# Design review: a minibinder against a Eubacteriales zinc ribbon protein

The site on this zinc ribbon domain-containing protein from Eubacteriales posed a mixed chemical problem. Its strands offered hydrophobic and aromatic side chains interspersed with charges of both signs, while a neighbouring loop rich in cysteine and glycine offered mainly backbone. A 68-residue helical binder had to meet both surfaces, and it did so with its second and third helices. Every structure and binding effect described here was computed rather than measured.

Target sequence, possibly one domain of the protein: MFNRARLLRTADGNQISSGNRYSSKYLLSNLLVCGDCGGGFRRRTERGKIVWRCGTRMEKGKTECKNSPTLNDQYVRDMLGKVVCNGEYDENVVKVRVKRIDVYDKQLIICYAEKERYQICELE

Starting design: NEFERRLKELKRAIRELKNAVKRGASDEERFRYFQNARKLAYKIKRKFKDKSELFSELNKEILKILKQ

A model of the two together, with the target as the first chain:
């Protein structure tokens, strides 16, 4: 077992620093990672609602990303509030505690910064 | 060939995750095995795109095992 596995985990966790260097002003842009393809999520306004969609799915279609959901922004924020903040969504708490959020069709995996802890949250 | 070798490697990683769950390993240890299997699946999916459906199903299996 090589340091490559540890480095890949660090690279996945460092999407935030890559986004932070240039133009991403949304915390979730830096945290959401597609569980099917490994790509990032993009923020969109659709029918007056803010949603998140896998960039690979949007650009290359289902052949490259078969099982990516569309996430409602407020729904994800409310879930993070309950699970990570023990109440209402607090961006500073999420920024400090959460390293990455892996997104699957019916689940999120919240990967915490400390000690490789994680939590599985079901999506409705 | 390369596909068979990589698939064998992925199946071994999945088996290691299954074994960790069966022996009651800590959540942290299970997550390490999960992440390794997930990484291998992504590598194969990117390289062998004609097998995309197979690897989507394997990704679902890997998640299902972690949830046990």
């Amino acid at each position: 077992m090589f340091n490559r596995a540890r480095l890949l985990r660090t690279a996945d966790g460092n999407q935030i620093s890559s986004g932070n260097r240039y133009s991403s002003k949304y915390l979730l842009s830096n945290l959401l990672v597609c569980g099917d393809c490994g790509g990032g999520f993009r923020r969109r306004t659709e029918r007056g609602k803010i949603v998140w969609r896998c960039g690979t799915r949007m650009e290359k279609g289902k052949t490259e990303c078969k099982n990516s959901p569309t996430l409602n922004d407020q729904y994800v924020r409310d879930m993070l509030g309950k699970v990570v903040c023990n109440g209402e969504y607090d961006e500073n708490v999420v920024k400090v505690r959460v390293k990455r959020i892996d997104v699957y069709d019916k689940q999120l995996i919240i990967c915490y910064a400390e000690k490789e802890r994680y939590q599985i949250c079901e999506l409705e | 060939n390369e596909f068979e070798r990589r698939l064998k490697e992925l199946k071994r990683a999945i088996r290691e995750l299954k074994n960790a769950v069966k022996r009651g390993a800590s959540d942290e240890e299970r997550f390490r095995y999960f992440q390794n299997a997930r990484k291998l699946a992504y590598k194969i999916k990117r390289k062998f795109k004609d097998k995309s459906e197979l690897f989507s199903e394997l990704n679902k299996e890997i998640l299902k095992i972690l949830k046990q």

Each candidate was made from, and compared with, the best design up to that point, called the working design.

Candidate 1. Tyr42→Arg reduced predicted binding. The tyrosine, on helix 2, had lain along the target's Gly35–Gly38 loop and hydrogen-bonded to the backbone of target Cys34 and Gly35. The variant could not be placed reliably on the target. A flat ring may have supported this loop better than a flexible arginine could in the starting design, which was retained.

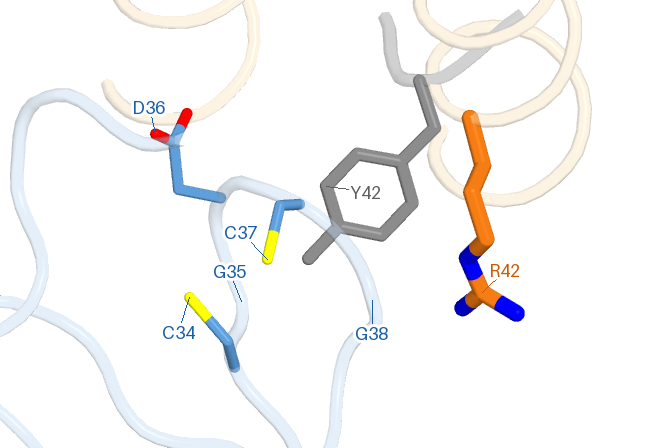
Tyr42→Arg beside target Cys34–Gly38, with the old side chain in gray, the new one in orange and target residues in blue. Here and below, any dashes link polar atoms that lie close in one sampled model; some don't hold up in repeat predictions, and the text doesn't count them.

Candidate 2. Arg6→Met + Tyr42→Arg + Lys67→Leu was expected to be a weaker binder and was dropped. Arg6, on helix 1, had made no lasting target contact, while Lys67, on helix 3, had touched target Gln107 and paired with target Glu122. Again no dependable binding mode emerged. Tyr42→Arg had been harmful alone, so little could be concluded about its companions.

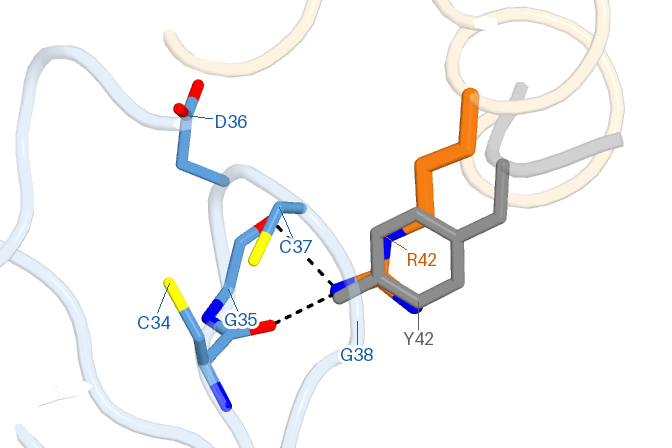
Tyr42→Arg with target Cys34, Gly35, Asp36, Cys37 and Gly38.

Candidate 3. With Ile65→Leu, predicted affinity rose, and this became the working design. Neither side chain at this helix 3 position engaged the target, and binder Phe31 even lost contact with target Ile109, so the contacts did not explain the gain. Leucine's greater preference for helices may have helped.

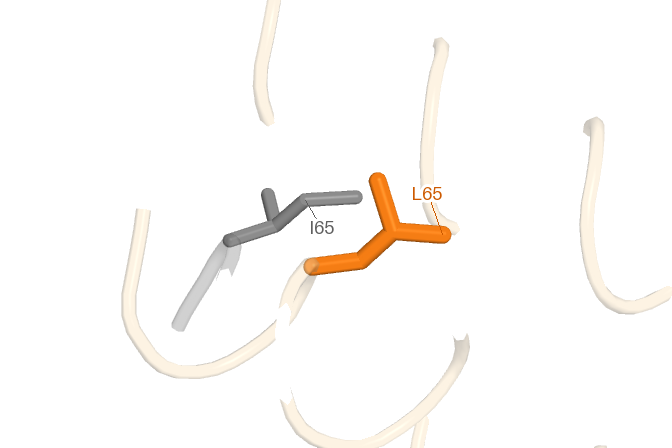
Ile65→Leu, with no target residue close enough to be drawn.

Candidate 4. Asp27→Pro + Lys64→Asn + Lys67→Leu improved predicted binding and was carried forward. On helix 2, Pro27 rested against target Tyr118, which the aspartate had only grazed. Leu67 gave up the lysine's salt bridge to target Glu122 and settled against target Ile120, while position 64 stayed out of contact. Better nonpolar coverage of the strands was a plausible cause, although no single substitution could be credited.

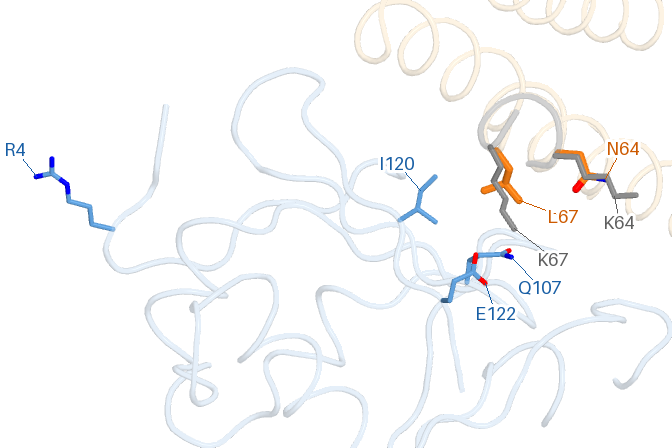
Lys67→Leu and Lys64→Asn with target Arg4, Gln107, Ile120 and Glu122.

Candidate 5. Predicted affinity fell sharply with Tyr42→Gln + Glu53→Ala + Leu63→Phe, and the set was rejected. Gln42 lost the tyrosine's backbone hydrogen bonds and merely brushed target Val33 and Gly38. On helix 3, Ala53 lost the salt bridge to target Lys66, while Phe63 reached beyond target Tyr104 to Gln107 and Ile109. Either the polar losses outweighed that wider contact or the larger ring was itself a poor fit.

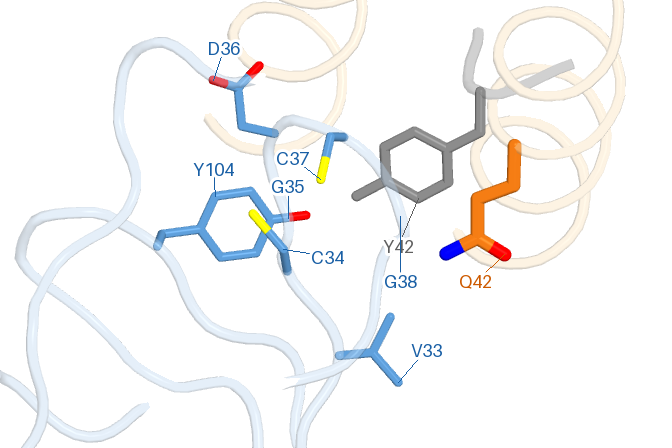
Tyr42→Gln with target Val33–Gly38 and Tyr104.

Candidate 6. Pro27→Glu + Asp50→Ser + Leu67→Met left predicted binding essentially unchanged, so the working design stayed. Glu27 made only glancing contact with target Tyr118, Met67 lay against target Gln107 instead of Ile120, and loop position 50 remained unengaged. Proline and leucine therefore did not appear indispensable, though opposing effects could have cancelled.

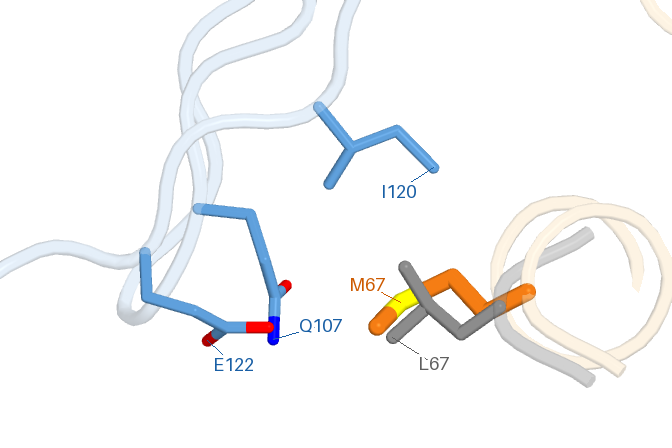
Leu67→Met with target Gln107, Ile120 and Glu122.

Candidate 7. Gln35→Glu was predicted to be helpful and was adopted. This helix 2 glutamine had hydrogen-bonded to target Arg100, and the similarly sized glutamate turned that contact into a salt bridge. Binder Arg38 also shifted its close contact from target Asp102 toward Arg100. The added negative charge may have eased the repulsion between those neighbouring arginines.

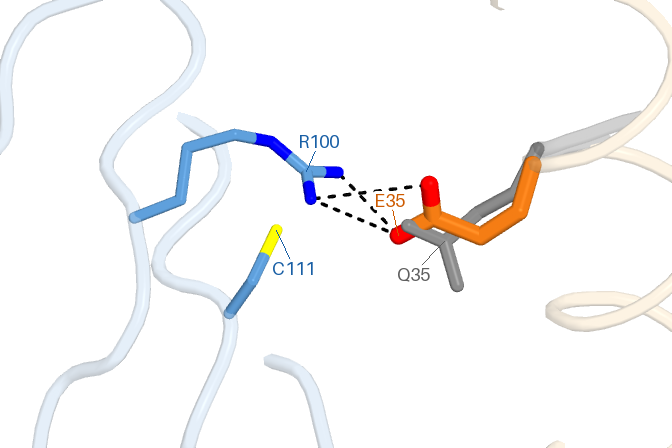
Gln35→Glu with target Arg100 and Cys111.

Candidate 8. Ile62→Ala was expected to give a weaker binder and was not kept. Neither residue made steady contact with the target, so the interface offered no explanation. Removing a bulky hydrophobic side chain from helix 3 may have loosened the binder's own core.

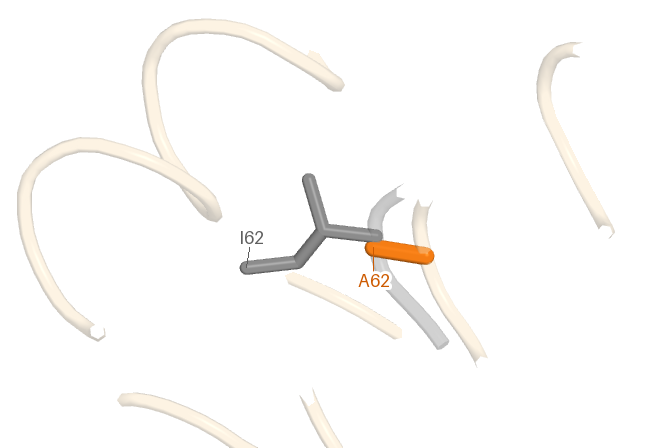
Ile62→Ala, with no target residue near enough to show.

Candidate 9. Arg32→His was predicted to be harmless but brought no gain, and arginine stayed. On helix 2, it had formed a salt bridge with target Glu116, which the shorter, mostly neutral histidine scarcely reached. That ion pair apparently contributed little.

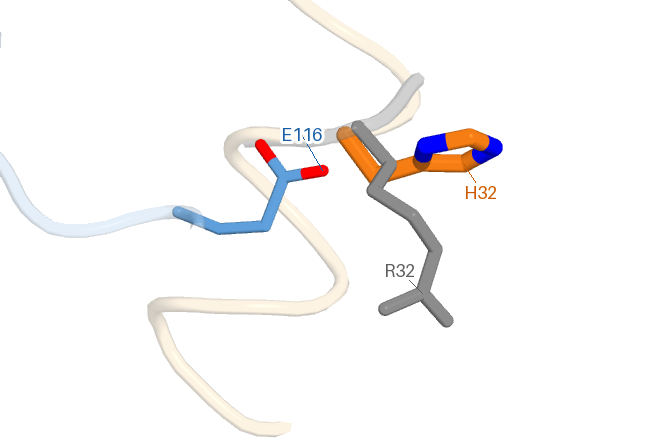
Arg32→His with target Glu116.

Candidate 10. Arg38→Glu + Arg46→Tyr + Leu63→Phe greatly reduced predicted binding and was discarded. Arg38 had formed a salt bridge with target Asp102, Arg46 had lightly touched target Cys37, and Leu63 had leaned on target Tyr104. The variant yielded no trustworthy complex. Placing glutamate opposite Asp102 could have turned attraction into repulsion, but Phe63 had also appeared in candidate 5, and the causes could not be separated.

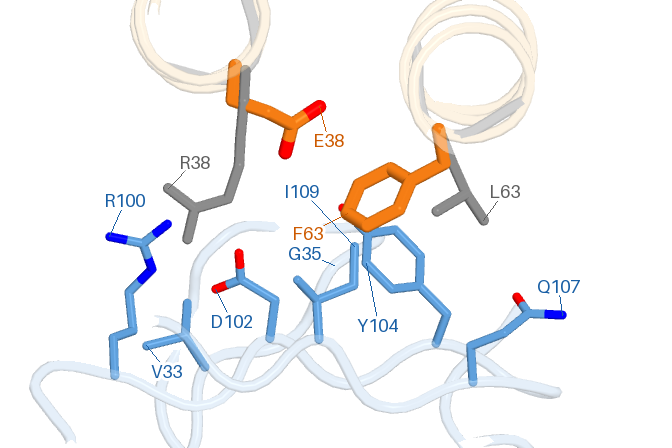
Leu63→Phe and Arg38→Glu, laid onto the earlier design's pose, with target residues including Arg100, Asp102, Tyr104 and Ile109.

Candidate 11. Phe55→Met + Glu57→Asp + Lys60→Gln, all on helix 3, raised predicted affinity and became the working design. Position 55 stayed clear of the target, Asp57 came just within reach of target Lys66, and Gln60 lost a faint contact with target Asn67. Elsewhere, binder Ser56 gained contact with target Lys66, and binder Lys45 traded a backbone hydrogen bond for closer contact with target Asp36. Binder Lys49 also no longer sat near the target's own Lys60. A small resettling with less charge repulsion may have been responsible, but the individual contributions were unresolved.

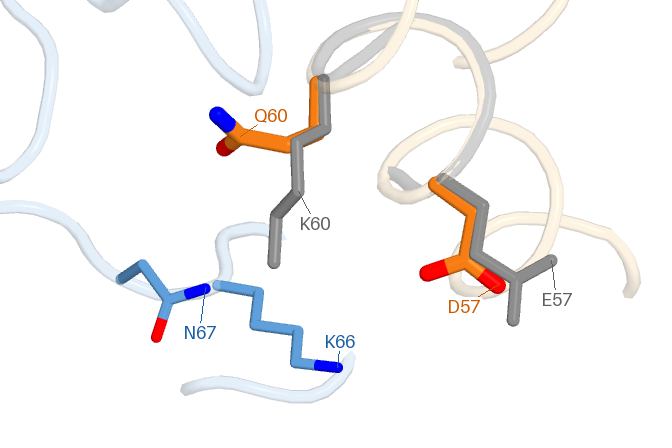
Lys60→Gln and Glu57→Asp with target Lys66 and Asn67.

Candidate 12. Asn59→Trp was predicted to be very harmful and was rejected. From helix 3, the asparagine had hydrogen-bonded to the backbone of target Asp36. With tryptophan, the binder found no convincing position on the target, probably because the large ring could neither fit beside the loop nor reproduce that bond.

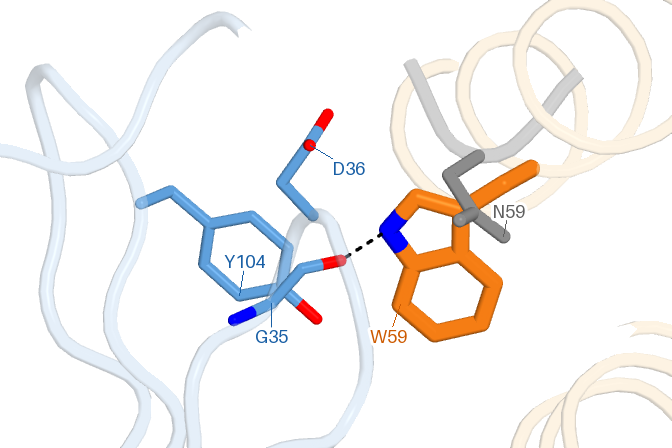
Asn59→Trp with target Gly35, Asp36 and Tyr104.

Candidate 13. Leu63→Ser caused a steep fall in predicted affinity, so leucine stayed. Serine still touched target Tyr104, while binder Arg38 lost its close contact with target Arg100. A small polar side chain presumably covered the aromatic ring much less well, even though the contact persisted.

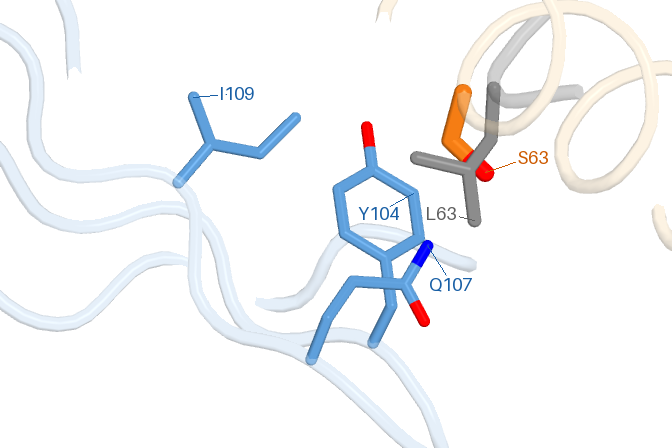
Leu63→Ser with target Tyr104, Gln107 and Ile109.

Candidate 14. After Asn1→Ser, predicted binding was about the same, and the substitution was not retained. The binder's N-terminal residue had no stable target contact in either form. Binder Leu67 slipped away from target Gln107 at no evident cost.

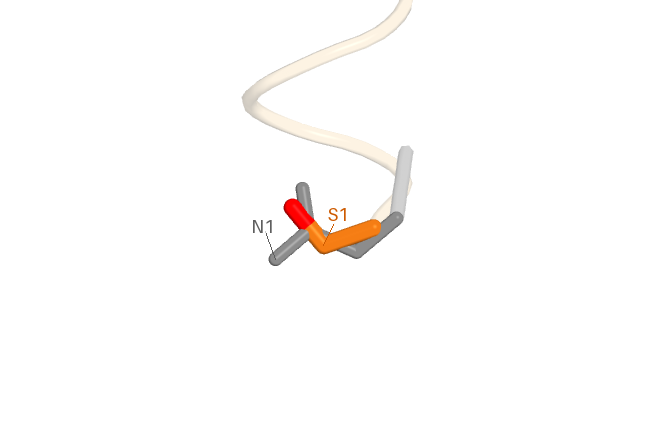
Asn1→Ser, with no target residue within drawing distance.

Candidate 15. Glu28→Leu + Lys45→His + Lys49→Ile was expected to be a much weaker binder and was set aside. Leu28, like the glutamate, touched target Glu116. Lys45 on helix 2 and Lys49 in the following loop had formed salt bridges with target Asp36 and Glu64, respectively. His45 instead hydrogen-bonded to the backbone of both, and Ile49 kept only uncharged contact with Glu64. Helix 3 gained contacts, including a salt bridge from Asp57 to target Lys66, but binder Pro27 left target Tyr118. Losing the positive charges at this acidic patch was the likeliest cause, though it was not tested in isolation.

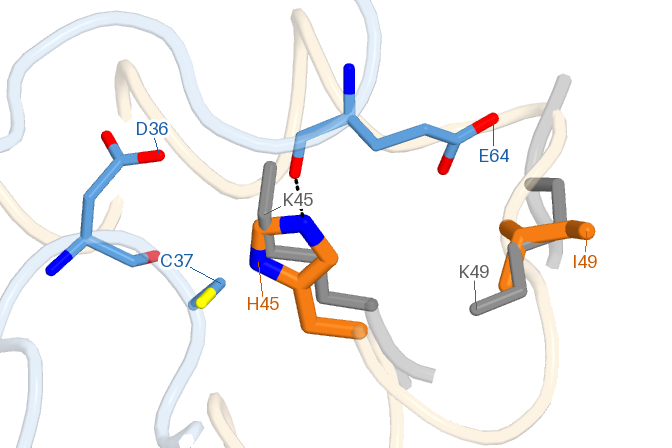
Lys45→His and Lys49→Ile with target Asp36, Cys37 and Glu64.

Candidate 16. Tyr42→Arg, now in the current working design, left predicted binding about unchanged, and tyrosine was kept. Arginine lost the backbone hydrogen bonds and retained contact only with target Gly38, while binder Glu28 gained a salt bridge to target Arg117. The same substitution had been harmful in candidate 1, so its cost depended on the background. The intervening improvements may have made the interface less reliant on this ring.

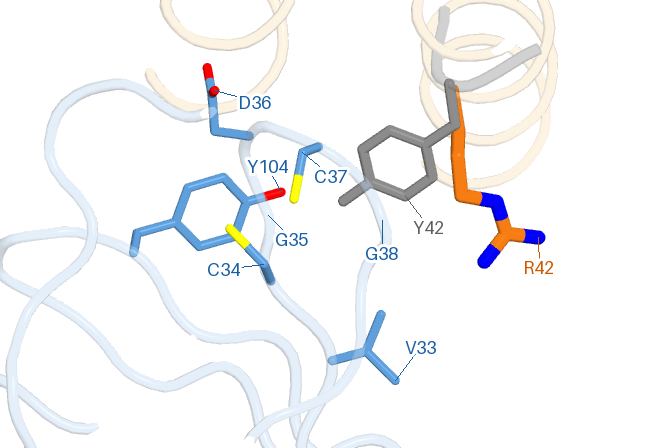
Tyr42→Arg alongside target Val33–Gly38 and Tyr104.

Candidate 17. Phe34→Tyr + Glu35→Ala + Leu67→Phe was predicted to be strongly harmful and was not carried forward. On helix 2, Tyr34 exchanged hydrophobic contact with target Ile109 for hydrogen bonds to target Asp102 and Tyr104. Ala35 lost the salt bridge to target Arg100, and Phe67 kept contact with target Ile120 but not Gln107. Candidate 7 made the missing glutamate a reasonable suspect, although the other substitutions could have contributed.

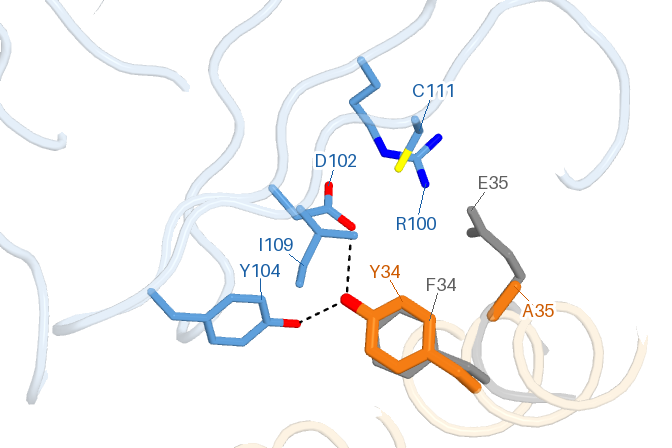
Phe34→Tyr and Glu35→Ala with target residues including Arg100, Asp102, Tyr104 and Ile109.

The best design overall was candidate 11, which carried Asp27→Pro + Gln35→Glu + Phe55→Met + Glu57→Asp + Lys60→Gln + Lys64→Asn + Ile65→Leu + Lys67→Leu. It was expected to be a far stronger binder than the starting design, and its interface was modelled with confidence.

Final design: NEFERRLKELKRAIRELKNAVKRGASPEERFRYFENARKLAYKIKRKFKDKSELMSDLNQEILNLLLQ

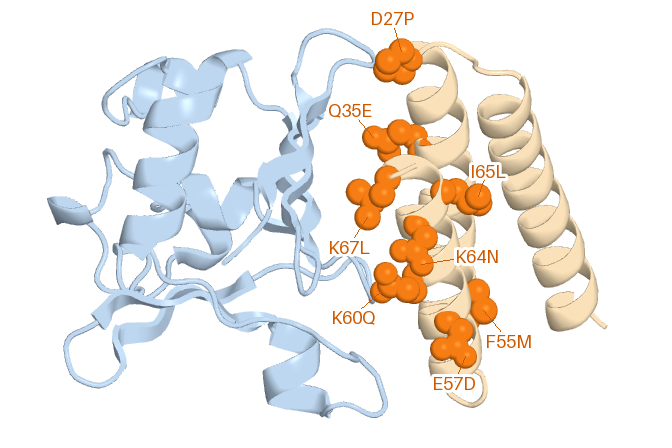
The final complex, with the target in pale blue, the binder in pale orange and side chains that differ from the start as orange spheres.

Over the target's strands and Tyr104, the predictions favored nonpolar side chains. Leucine at binder position 63 had the clearest support, since serine was costly and phenylalanine appeared only in much weaker predicted binders. Binder Phe31, Phe34, Leu66 and Leu67 covered target Cys111, Ile109, Tyr118 and Ile120, with some apparent freedom at positions 27 and 67.

Around that patch, the predictions favored complementary charges, most directly binder Glu35 against target Arg100. Grouped substitutions also argued for keeping binder Arg38, Lys45, Lys49 and Glu53 opposite target Asp102, Asp36, Glu64 and Lys66, respectively, whereas binder Arg32 was replaceable. At the cysteine-containing loop, they favored backbone hydrogen bonds from a compact Asn59 and from Tyr42, although the improved design tolerated arginine at 42. They disfavored a bulky ring at binder position 59, a small polar residue at 63, trimming Ile62 to alanine, and combinations that removed the salt bridges to the target's acidic residues Asp36, Glu64 or Asp102.